# Tuning a minibinder against a DUF385 protein

The starting design is a 64-residue minibinder that lays one strand alongside a strand of its target and sets three helices against the neighboring surface. The target is a DUF385 domain-containing protein from the Terrabacteria group. Nothing here has been measured in the laboratory: all structures and effects on binding are computed.

Target sequence: MPNPANHIPALVLRSPLHRILSARYLLLEFTGRKTSRTFRAPVAYVLDHAHRIVLTTDSPWWRNFTAPAPVRLWLRGRVVAGTATAMADPNQTAAALRRLVDAIPSYARPAGLARDTHRHVSDAEIARAVAAGRVGIDIDVPESR

Starting design: VEGDREFIFSRDELEAVLEELKEEIRNSSNPEDFKELYELLSQLIKEGDEEGLARFFERFFAAR

The predicted pose of the binder on its target:
């Protein structure tokens, strides 16, 4: 079989989709606390009013951020350094998940969040996902200039 | 171990990108490139092609 990955640079260069996805997804790089290995994870994100980055995950790697830890981000075509901290308060995670589903409506279904007939995700659905182990992560990125 | 890095691909995040592509195909007046990307990503996921997925996302994030 031809390797479909060989077509990726041409598709990216021809398509405006990489700009659209870069507005909603970033690549997060961090060091695993137990292994010292470098990991990279594509994740959906939102910027908040304080130029902080908010994201959620249900993957165990959030445990690397129970204390603040350094990260690198591929964010909107730039590589920036930041400090990531997992949200200890489930109410903060719920607020983060609300912001994500409001900003990225197509995210609800893959995240296992039911929508009503008006495409709204209820507070009960948000609370269920948090209770099931989804965790918010807050990333502080120093102001450039 | 210098230079040793791994990609972590959660099914949620991969399916989220696929869902974004489906929305752009549905909403775009010129959906051809979105269809090509959807088929490419979908095939990489089906085959479990982790190197292809890593290249897919590296190219997206390096394209700017």
């Amino acid at each position: 079989m031809p390797n479909p990955a060989n077509h990726i640079p041409a598709l990216v260069l021809r398509s405006p989709l990489h700009r659209i996805l870069s507005a909603r997804y970033l690549l997060l790089e961090f060091t695993g606390r137990k292994t010292s290995r470098t990991f990279r994870a594509p994740v959906a994100y939102v910027l908040d009013h304080a130029h902080r980055i908010v994201l959620t995950t249900d993957s165990p790697w959030w445990r690397n951020f129970t204390a603040p830890a350094p990260v690198r981000l591929w964010l909107r075509g730039r590589v920036v350094a930041g400090t990531a901290t997992a949200m200890a308060d489930p109410n903060q995670t719920a607020a983060a998940l609300r912001r994500l589903v409001d900003a990225i409506p197509s995210y609800a279904r893959p995240a296992g969040l039911a929508r009503d007939t008006h495409r709204h995700v209820s507070d009960a659905e948000i609370a269920r996902a948090v209770a099931a182990g989804r965790v918010g992560i807050d990333i502080d990125v120093p102001e450039s200039r | 171990v210098e230079g040793d890095r791994e990609f972590i691909f959660s099914r949620d995040e991969l399916e989220a990108v696929l869902e974004e592509l489906k929305e752009e195909i549905r909403n775009s007046s010129n959906p051809e490139d979105f269809k090509e990307l959807y088929e490419l990503l979908s095939q990489l996921i089906k085959e479990g092609d982790e190197e292809g997925l890593a290249r897919f996302f590296e190219r997206f994030f390096a394209a700017r």

Binder Glu6 and Ile8 pair with the target backbone at Thr38 and Arg40. The binder's first helix crosses target Tyr25 and Pro110, its second covers target Leu11 and Leu17, and its third reaches target Leu21, Leu27 and Pro42. Each variant is made from, and compared with, the best design so far, called the working design.

## 1. Position 12

Q: Binder Asp12, in the first helix, forms a salt bridge with target Arg134 but lies near negatively charged target Asp58. What does mutating aspartate 12 to asparagine do?

A: Predicted binding is essentially unchanged, so aspartate stays. Asn12 hydrogen-bonds to target Asp58 and touches Pro110. Relief from repulsion probably offsets the lost salt bridge.

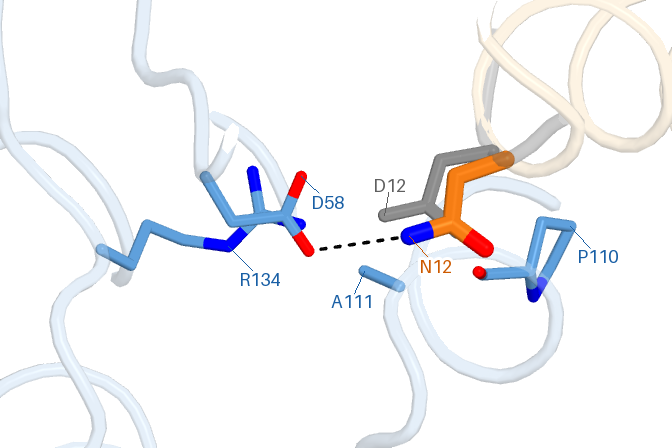
Aspartate 12 (gray) to asparagine (orange), with target Asp58, Pro110, Ala111 and Arg134 in blue. Here and below, any dashes link polar atoms that lie close in one sampled model; some don't hold up in repeat predictions, and the text doesn't count them.

## 2. Position 5

Q: On the binder's strand, Arg5 rests against target Thr38 and Arg40, bringing like charges together. How does arginine 5 to glutamine fare?

A: It is disfavored by the calculation and dropped. Gln5 touches the same residues without the repulsion, so the contacts do not explain the loss.

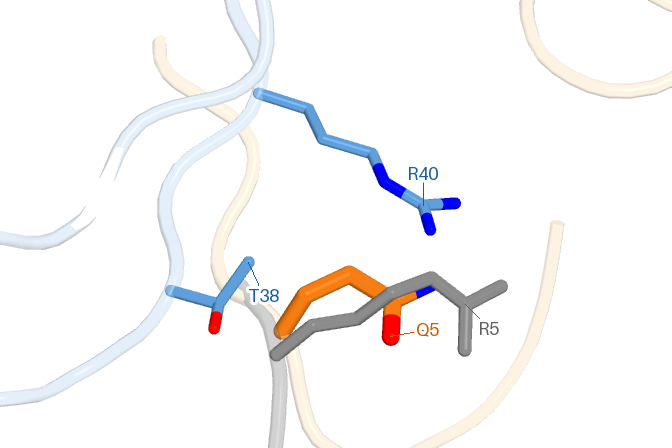
Arginine 5 to glutamine, with target Thr38 and Arg40.

## 3. Position 52

Q: Gly52, in the binder's third helix, just grazes target Ala5. What follows from glycine 52 to isoleucine?

A: Predicted affinity decreases, and glycine stays. The variant has no reliable modelled placement on the target, perhaps because this spot lacks room for a branched side chain.

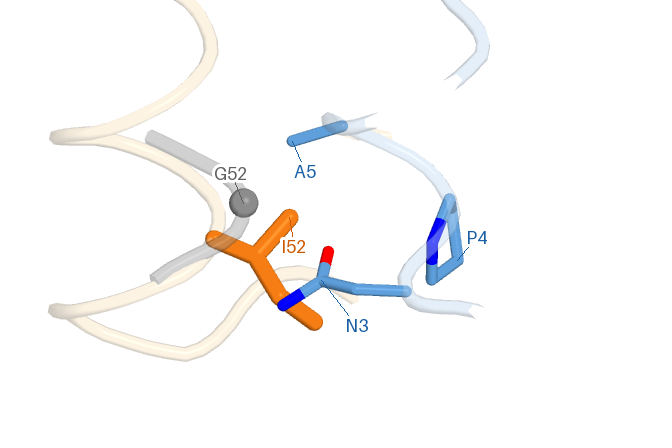
Glycine 52 to isoleucine, with target Asn3, Pro4 and Ala5.

## 4. Position 15

Q: Glu15, in the binder's first helix, leans on target Pro110. What about glutamate 15 to methionine?

A: The mutation is computed to be neutral and is not kept. Met15 still meets target Pro110, and binder Glu13 gains contact with target Ala44. The charge at position 15 seems to matter little.

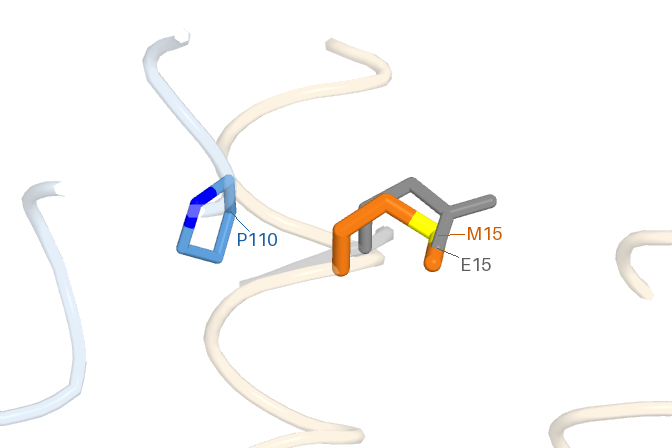
Glutamate 15 to methionine, with target Pro110.

## 5. Positions 7 and 61

Q: Binder Phe7, on the strand, touches target Leu27 and Arg40, while Phe61, in the third helix, meets target Tyr25, Leu26, Leu27 and Trp74. What happens with phenylalanine 7 to tyrosine plus phenylalanine 61 to leucine?

A: The pair is predicted to improve binding, and both enter the working design. Tyr7 hydrogen-bonds to target Arg40. Leu61 holds target Tyr25, Leu26 and Leu27 and adds Leu21 and Ser22, while binder Ala62 takes over target Trp74. The new hydrogen bond or a snugger aliphatic fit could be responsible, but their effects cannot be separated.

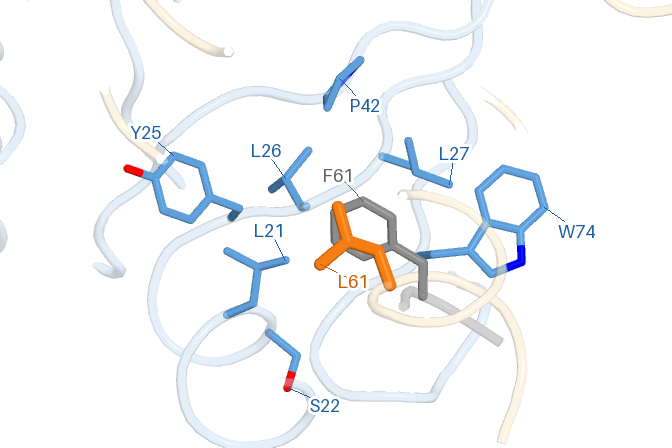
Phenylalanine 61 to leucine, with target Leu21, Ser22, Tyr25, Leu26, Leu27, Pro42 and Trp74.

## 6. Positions 57 and 61

Q: In the binder's third helix, Phe57 touches target Pro42, and Leu61 sits among target Leu21, Ser22, Tyr25, Leu26 and Leu27. How do phenylalanine 57 to tyrosine and leucine 61 to methionine fare together?

A: Predicted binding is greatly reduced, and neither is kept. Tyr57 still meets target Pro42, but Met61 retains only target Tyr25. Lost hydrophobic packing is a plausible cause, though the added hydroxyl may also cost something.

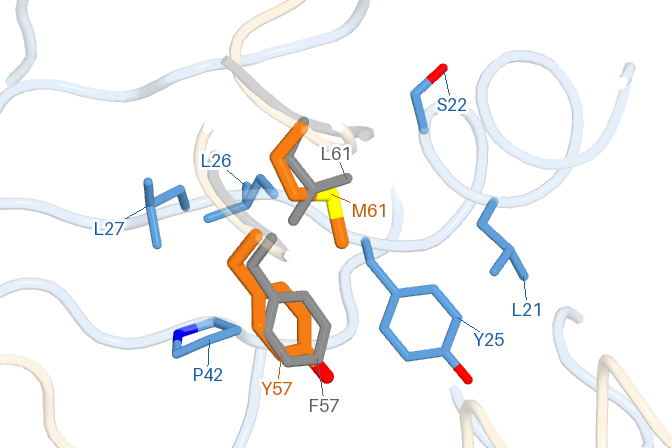
Leucine 61 to methionine and phenylalanine 57 to tyrosine, with target Leu21, Ser22, Tyr25, Leu26, Leu27 and Pro42.

## 7. Position 61

Q: With binder Leu61 still in that target patch, what does leucine 61 to arginine do?

A: It is strongly disfavored by the calculation, so leucine remains. No dependable bound arrangement emerges. A long, charged side chain probably cannot settle among these largely nonpolar residues.

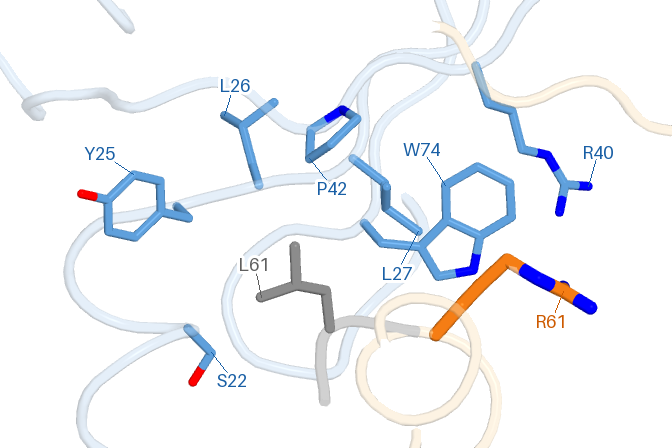
Leucine 61 to arginine, laid onto the earlier design's pose, with target Ser22, Tyr25, Leu26, Leu27, Arg40, Pro42 and Trp74.

## 8. Position 37

Q: Leu37, in the binder's second helix, contacts target Leu11 and Leu17. What comes of leucine 37 to isoleucine?

A: Predicted affinity stays about level, and leucine is retained. Ile37 reaches the same target leucines, suggesting that either hydrophobic shape serves.

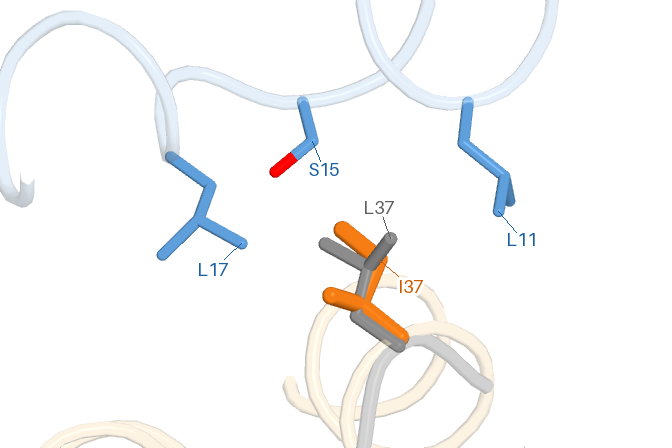
Leucine 37 to isoleucine, with target Leu11, Ser15 and Leu17.

## 9. Position 60

Q: Phe60, in the binder's third helix, touches target Val12, Leu17, His18 and Leu21, with a backbone hydrogen bond to His18. How does phenylalanine 60 to alanine fare?

A: Predicted affinity increases, and Ala60 joins the working design. It touches only target Leu17, while binder Asp33 gains contact with target Ser15. The sparser packing does not itself explain the gain; possibly the ring kept the helix from seating comfortably.

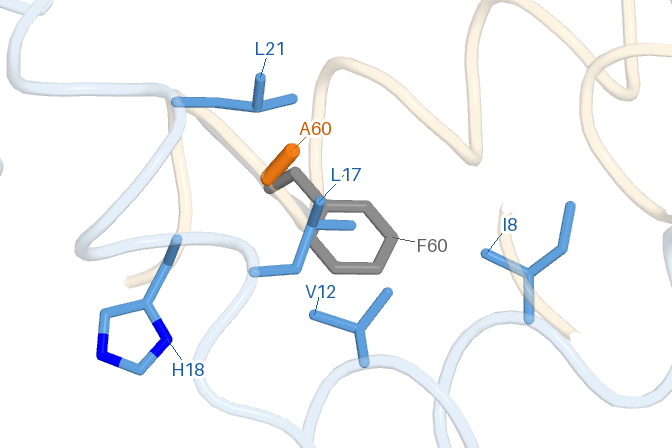
Phenylalanine 60 to alanine, with target Ile8, Val12, Leu17, His18 and Leu21.

## 10. Positions 16 and 17

Q: In the binder's first helix, Ala16 meets target Tyr25, Tyr107 and Pro110, and Val17 meets target Leu21 and Tyr25. What follows from alanine 16 to serine with valine 17 to threonine?

A: Together they are predicted to impair binding and are set aside. Ser16 hydrogen-bonds to target Tyr25 but loses Tyr107, and Thr17 keeps only target Leu21. Burying hydroxyls may cost more than the hydrogen bonding repays, though neither mutation is tested alone.

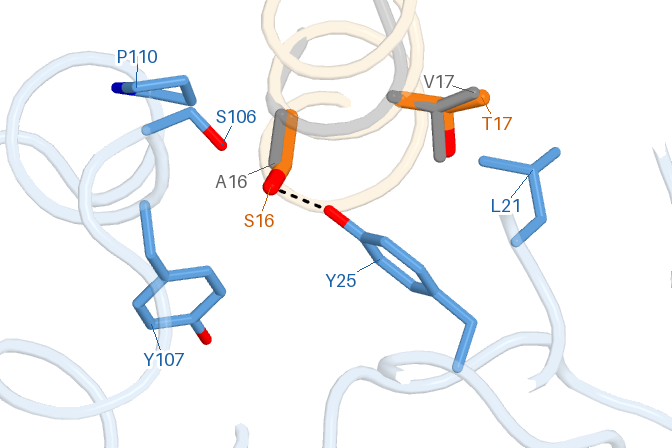
Alanine 16 to serine and valine 17 to threonine, with target Leu21, Tyr25, Ser106, Tyr107 and Pro110.

## 11. Positions 7 and 52

Q: Binder Tyr7 lies against target Leu27 and Arg40, hydrogen-bonding to the latter, and binder Gly52 skims target Ala5 and Ile8. What about tyrosine 7 to aspartate with glycine 52 to methionine?

A: The combination is computed to be highly unfavorable and is discarded. The binder cannot be placed with confidence. Isoleucine at 52 had that effect too, so crowding there is plausible, but losing the ring at 7 may contribute.

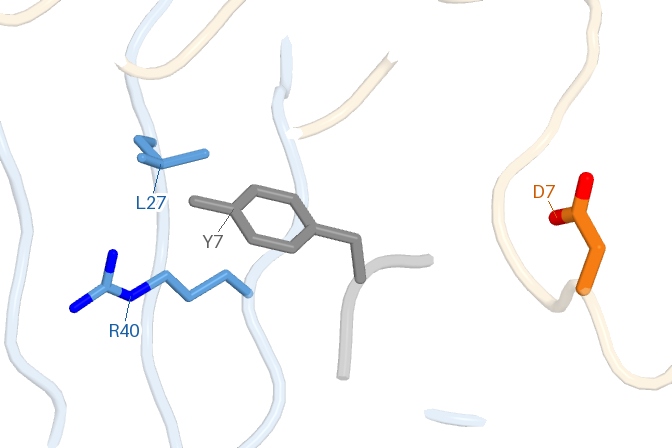
Tyrosine 7 to aspartate, laid onto the earlier design's pose, with target Leu27 and Arg40.

## 12. Position 15

Q: Binder Glu15 still rests on target Pro110. What does glutamate 15 to tryptophan do?

A: Predicted affinity decreases sharply, so glutamate stays. Trp15 finds no lasting partner, the binder shifts, and its Asp12 loses the salt bridge to target Arg134. Since methionine was tolerated, the bulky ring is a likelier cause than the missing charge.

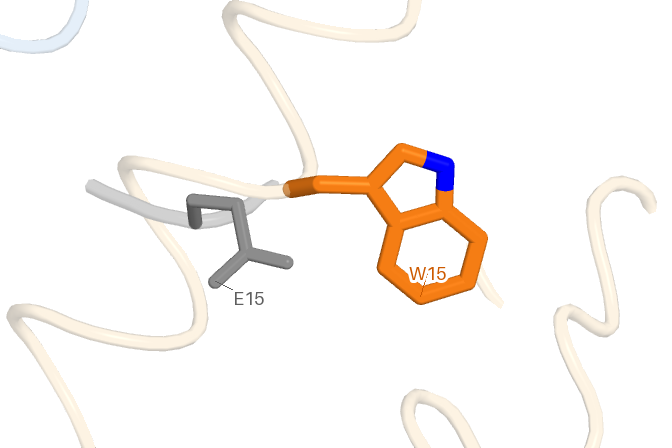
Glutamate 15 to tryptophan, with the old binder laid onto the new pose.

## 13. Position 30

Q: Asn30 lies in a binder loop without consistent target contact. How does asparagine 30 to histidine fare?

A: The calculation shows no clear preference, and asparagine remains. His30 also makes no persistent contact, which probably explains the indifference.

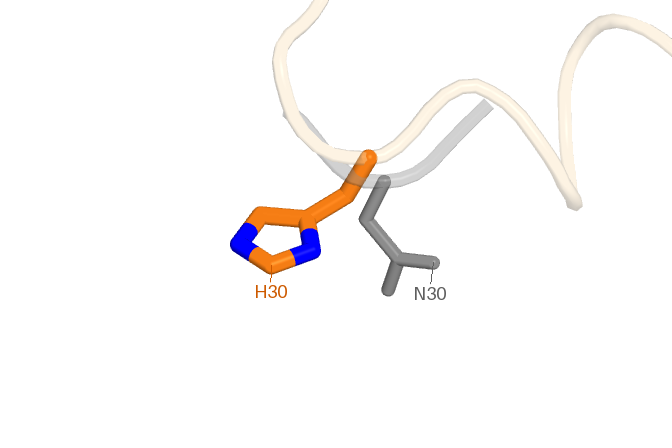
Asparagine 30 to histidine, with no target residue near enough to draw.

## 14. Position 12

Q: Binder Asp12 now touches target Pro110, while still pairing with target Arg134 close to Asp58. What comes of aspartate 12 to threonine?

A: This mutation is favored by the calculation and enters the working design. Thr12 hydrogen-bonds to target Arg134 and nestles against Tyr107, Pro110 and Ala111. Farther along the helix, binder Ala16 gains a backbone hydrogen bond to target Ser106. Asparagine also removed the charge, without predicted benefit, so threonine's advantage probably lies in adding packing while still engaging target Arg134.

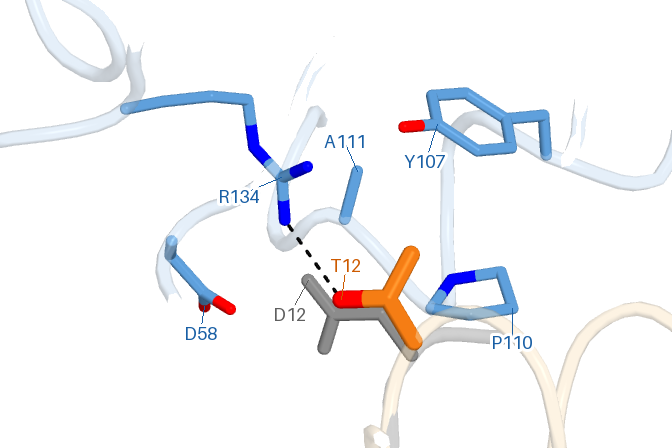
Aspartate 12 to threonine, with target Asp58, Tyr107, Pro110, Ala111 and Arg134.

## 15. Position 12

Q: Binder Thr12 engages target Tyr107, Pro110, Ala111 and Arg134. What happens with threonine 12 to tyrosine?

A: Predicted binding is reduced, and threonine is retained. Tyr12 touches the same residues but hydrogen-bonds to target Tyr107 instead of Arg134, and binder Glu20 loses packing against target Tyr25 and Ser106. The larger side chain may nudge the helix out of place.

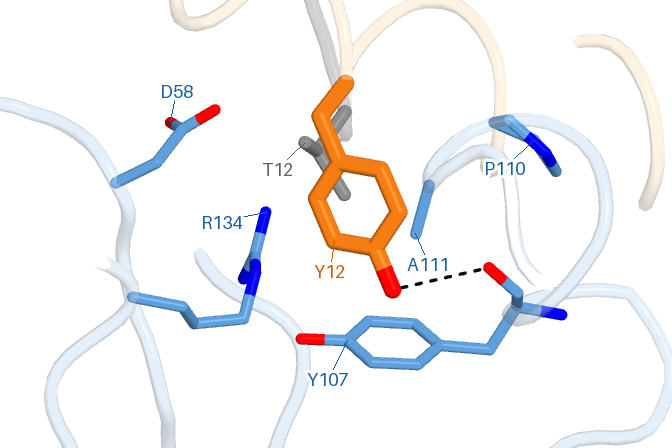
Threonine 12 to tyrosine, with target Asp58, Tyr107, Pro110, Ala111 and Arg134.

## 16. Positions 16 and 59

Q: Binder Ala16 contacts target Tyr25, Ser106 and Pro110, while Arg59, in the third helix, lies on target Pro9 and Val12. How do alanine 16 to arginine and arginine 59 to lysine fare together?

A: They are predicted to impair binding severely, and both are dropped. Lys59 preserves the old contacts. Arg16 hydrogen-bonds to the backbone of target Tyr107 but approaches positively charged target Arg134, which loses its hydrogen bond with binder Thr12. Crowding and repulsion at 16 seem likely, although the lysine cannot be excluded as a cause.

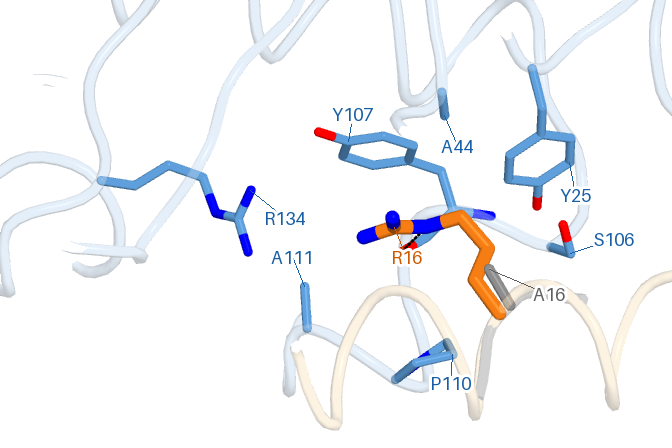
Alanine 16 to arginine, with target Tyr25, Ala44, Ser106, Tyr107, Pro110, Ala111 and Arg134.

## 17. Position 33

Q: Asp33, in the binder's second helix, forms a salt bridge with target Arg14. What does aspartate 33 to leucine do?

A: Predicted binding is about the same, so aspartate stays. Leu33 touches target Leu11 and Ser15, apparently trading the charge pair for packing of similar worth.

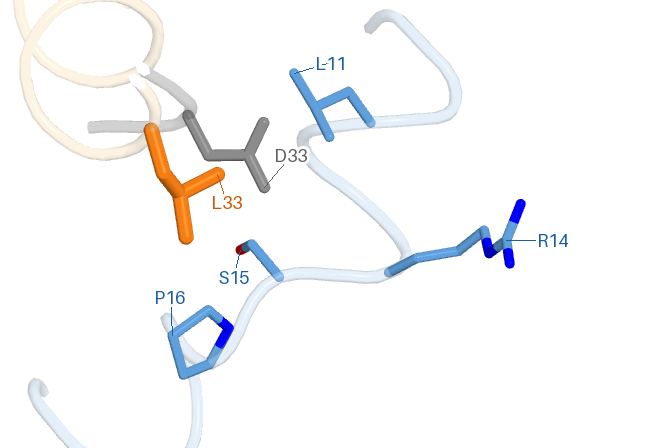
Aspartate 33 to leucine, with target Leu11, Arg14, Ser15 and Pro16.

## What this target wants from a binder

The best design is variant 14, whose predicted binding is greatly improved over the start. It carries phenylalanine 7 to tyrosine, aspartate 12 to threonine, phenylalanine 60 to alanine and phenylalanine 61 to leucine, and its interface is modelled with confidence.

Final design: VEGDREYIFSRTELEAVLEELKEEIRNSSNPEDFKELYELLSQLIKEGDEEGLARFFERALAAR

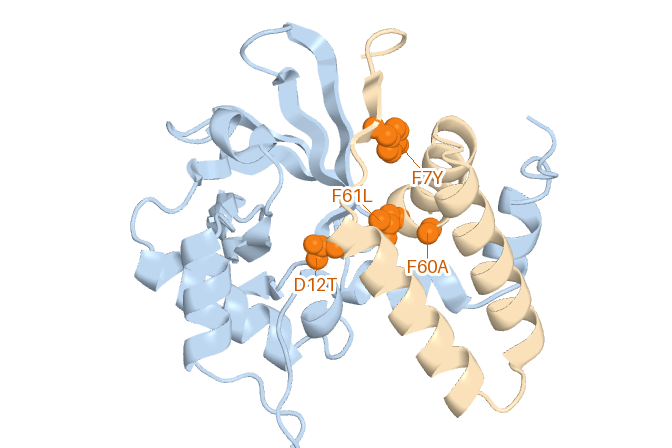
The final complex, with the target pale blue, the binder pale orange and side chains that differ from the start as orange spheres.

The modelled interface retains the backbone pairing of binder Glu6 and Ile8 with the target strand. Along that edge, the predictions favor arginine over glutamine at binder position 5. They also favor Tyr7 against target Arg40, although tyrosine was introduced only together with Leu61.

In the binder's first helix, they favor a compact, uncharged hydrogen-bonding residue at 12 that can also pack against target Tyr107 and Pro110, as threonine does. Small nonpolar residues at 16 and 17 appear to suit target Tyr25. The second helix accepts leucine or isoleucine at 37. In the third, the predictions favor glycine at 52, alanine at 60 and leucine at 61, the last filling the patch formed by target Leu21, Tyr25, Leu26 and Leu27.

They disfavor large rings at binder positions 12, 15 and 60, bulk at 52 and arginine at 61. Polar residues at 16 and 17, tyrosine at 57 and methionine at 61 also look risky, though that evidence comes only from paired mutations.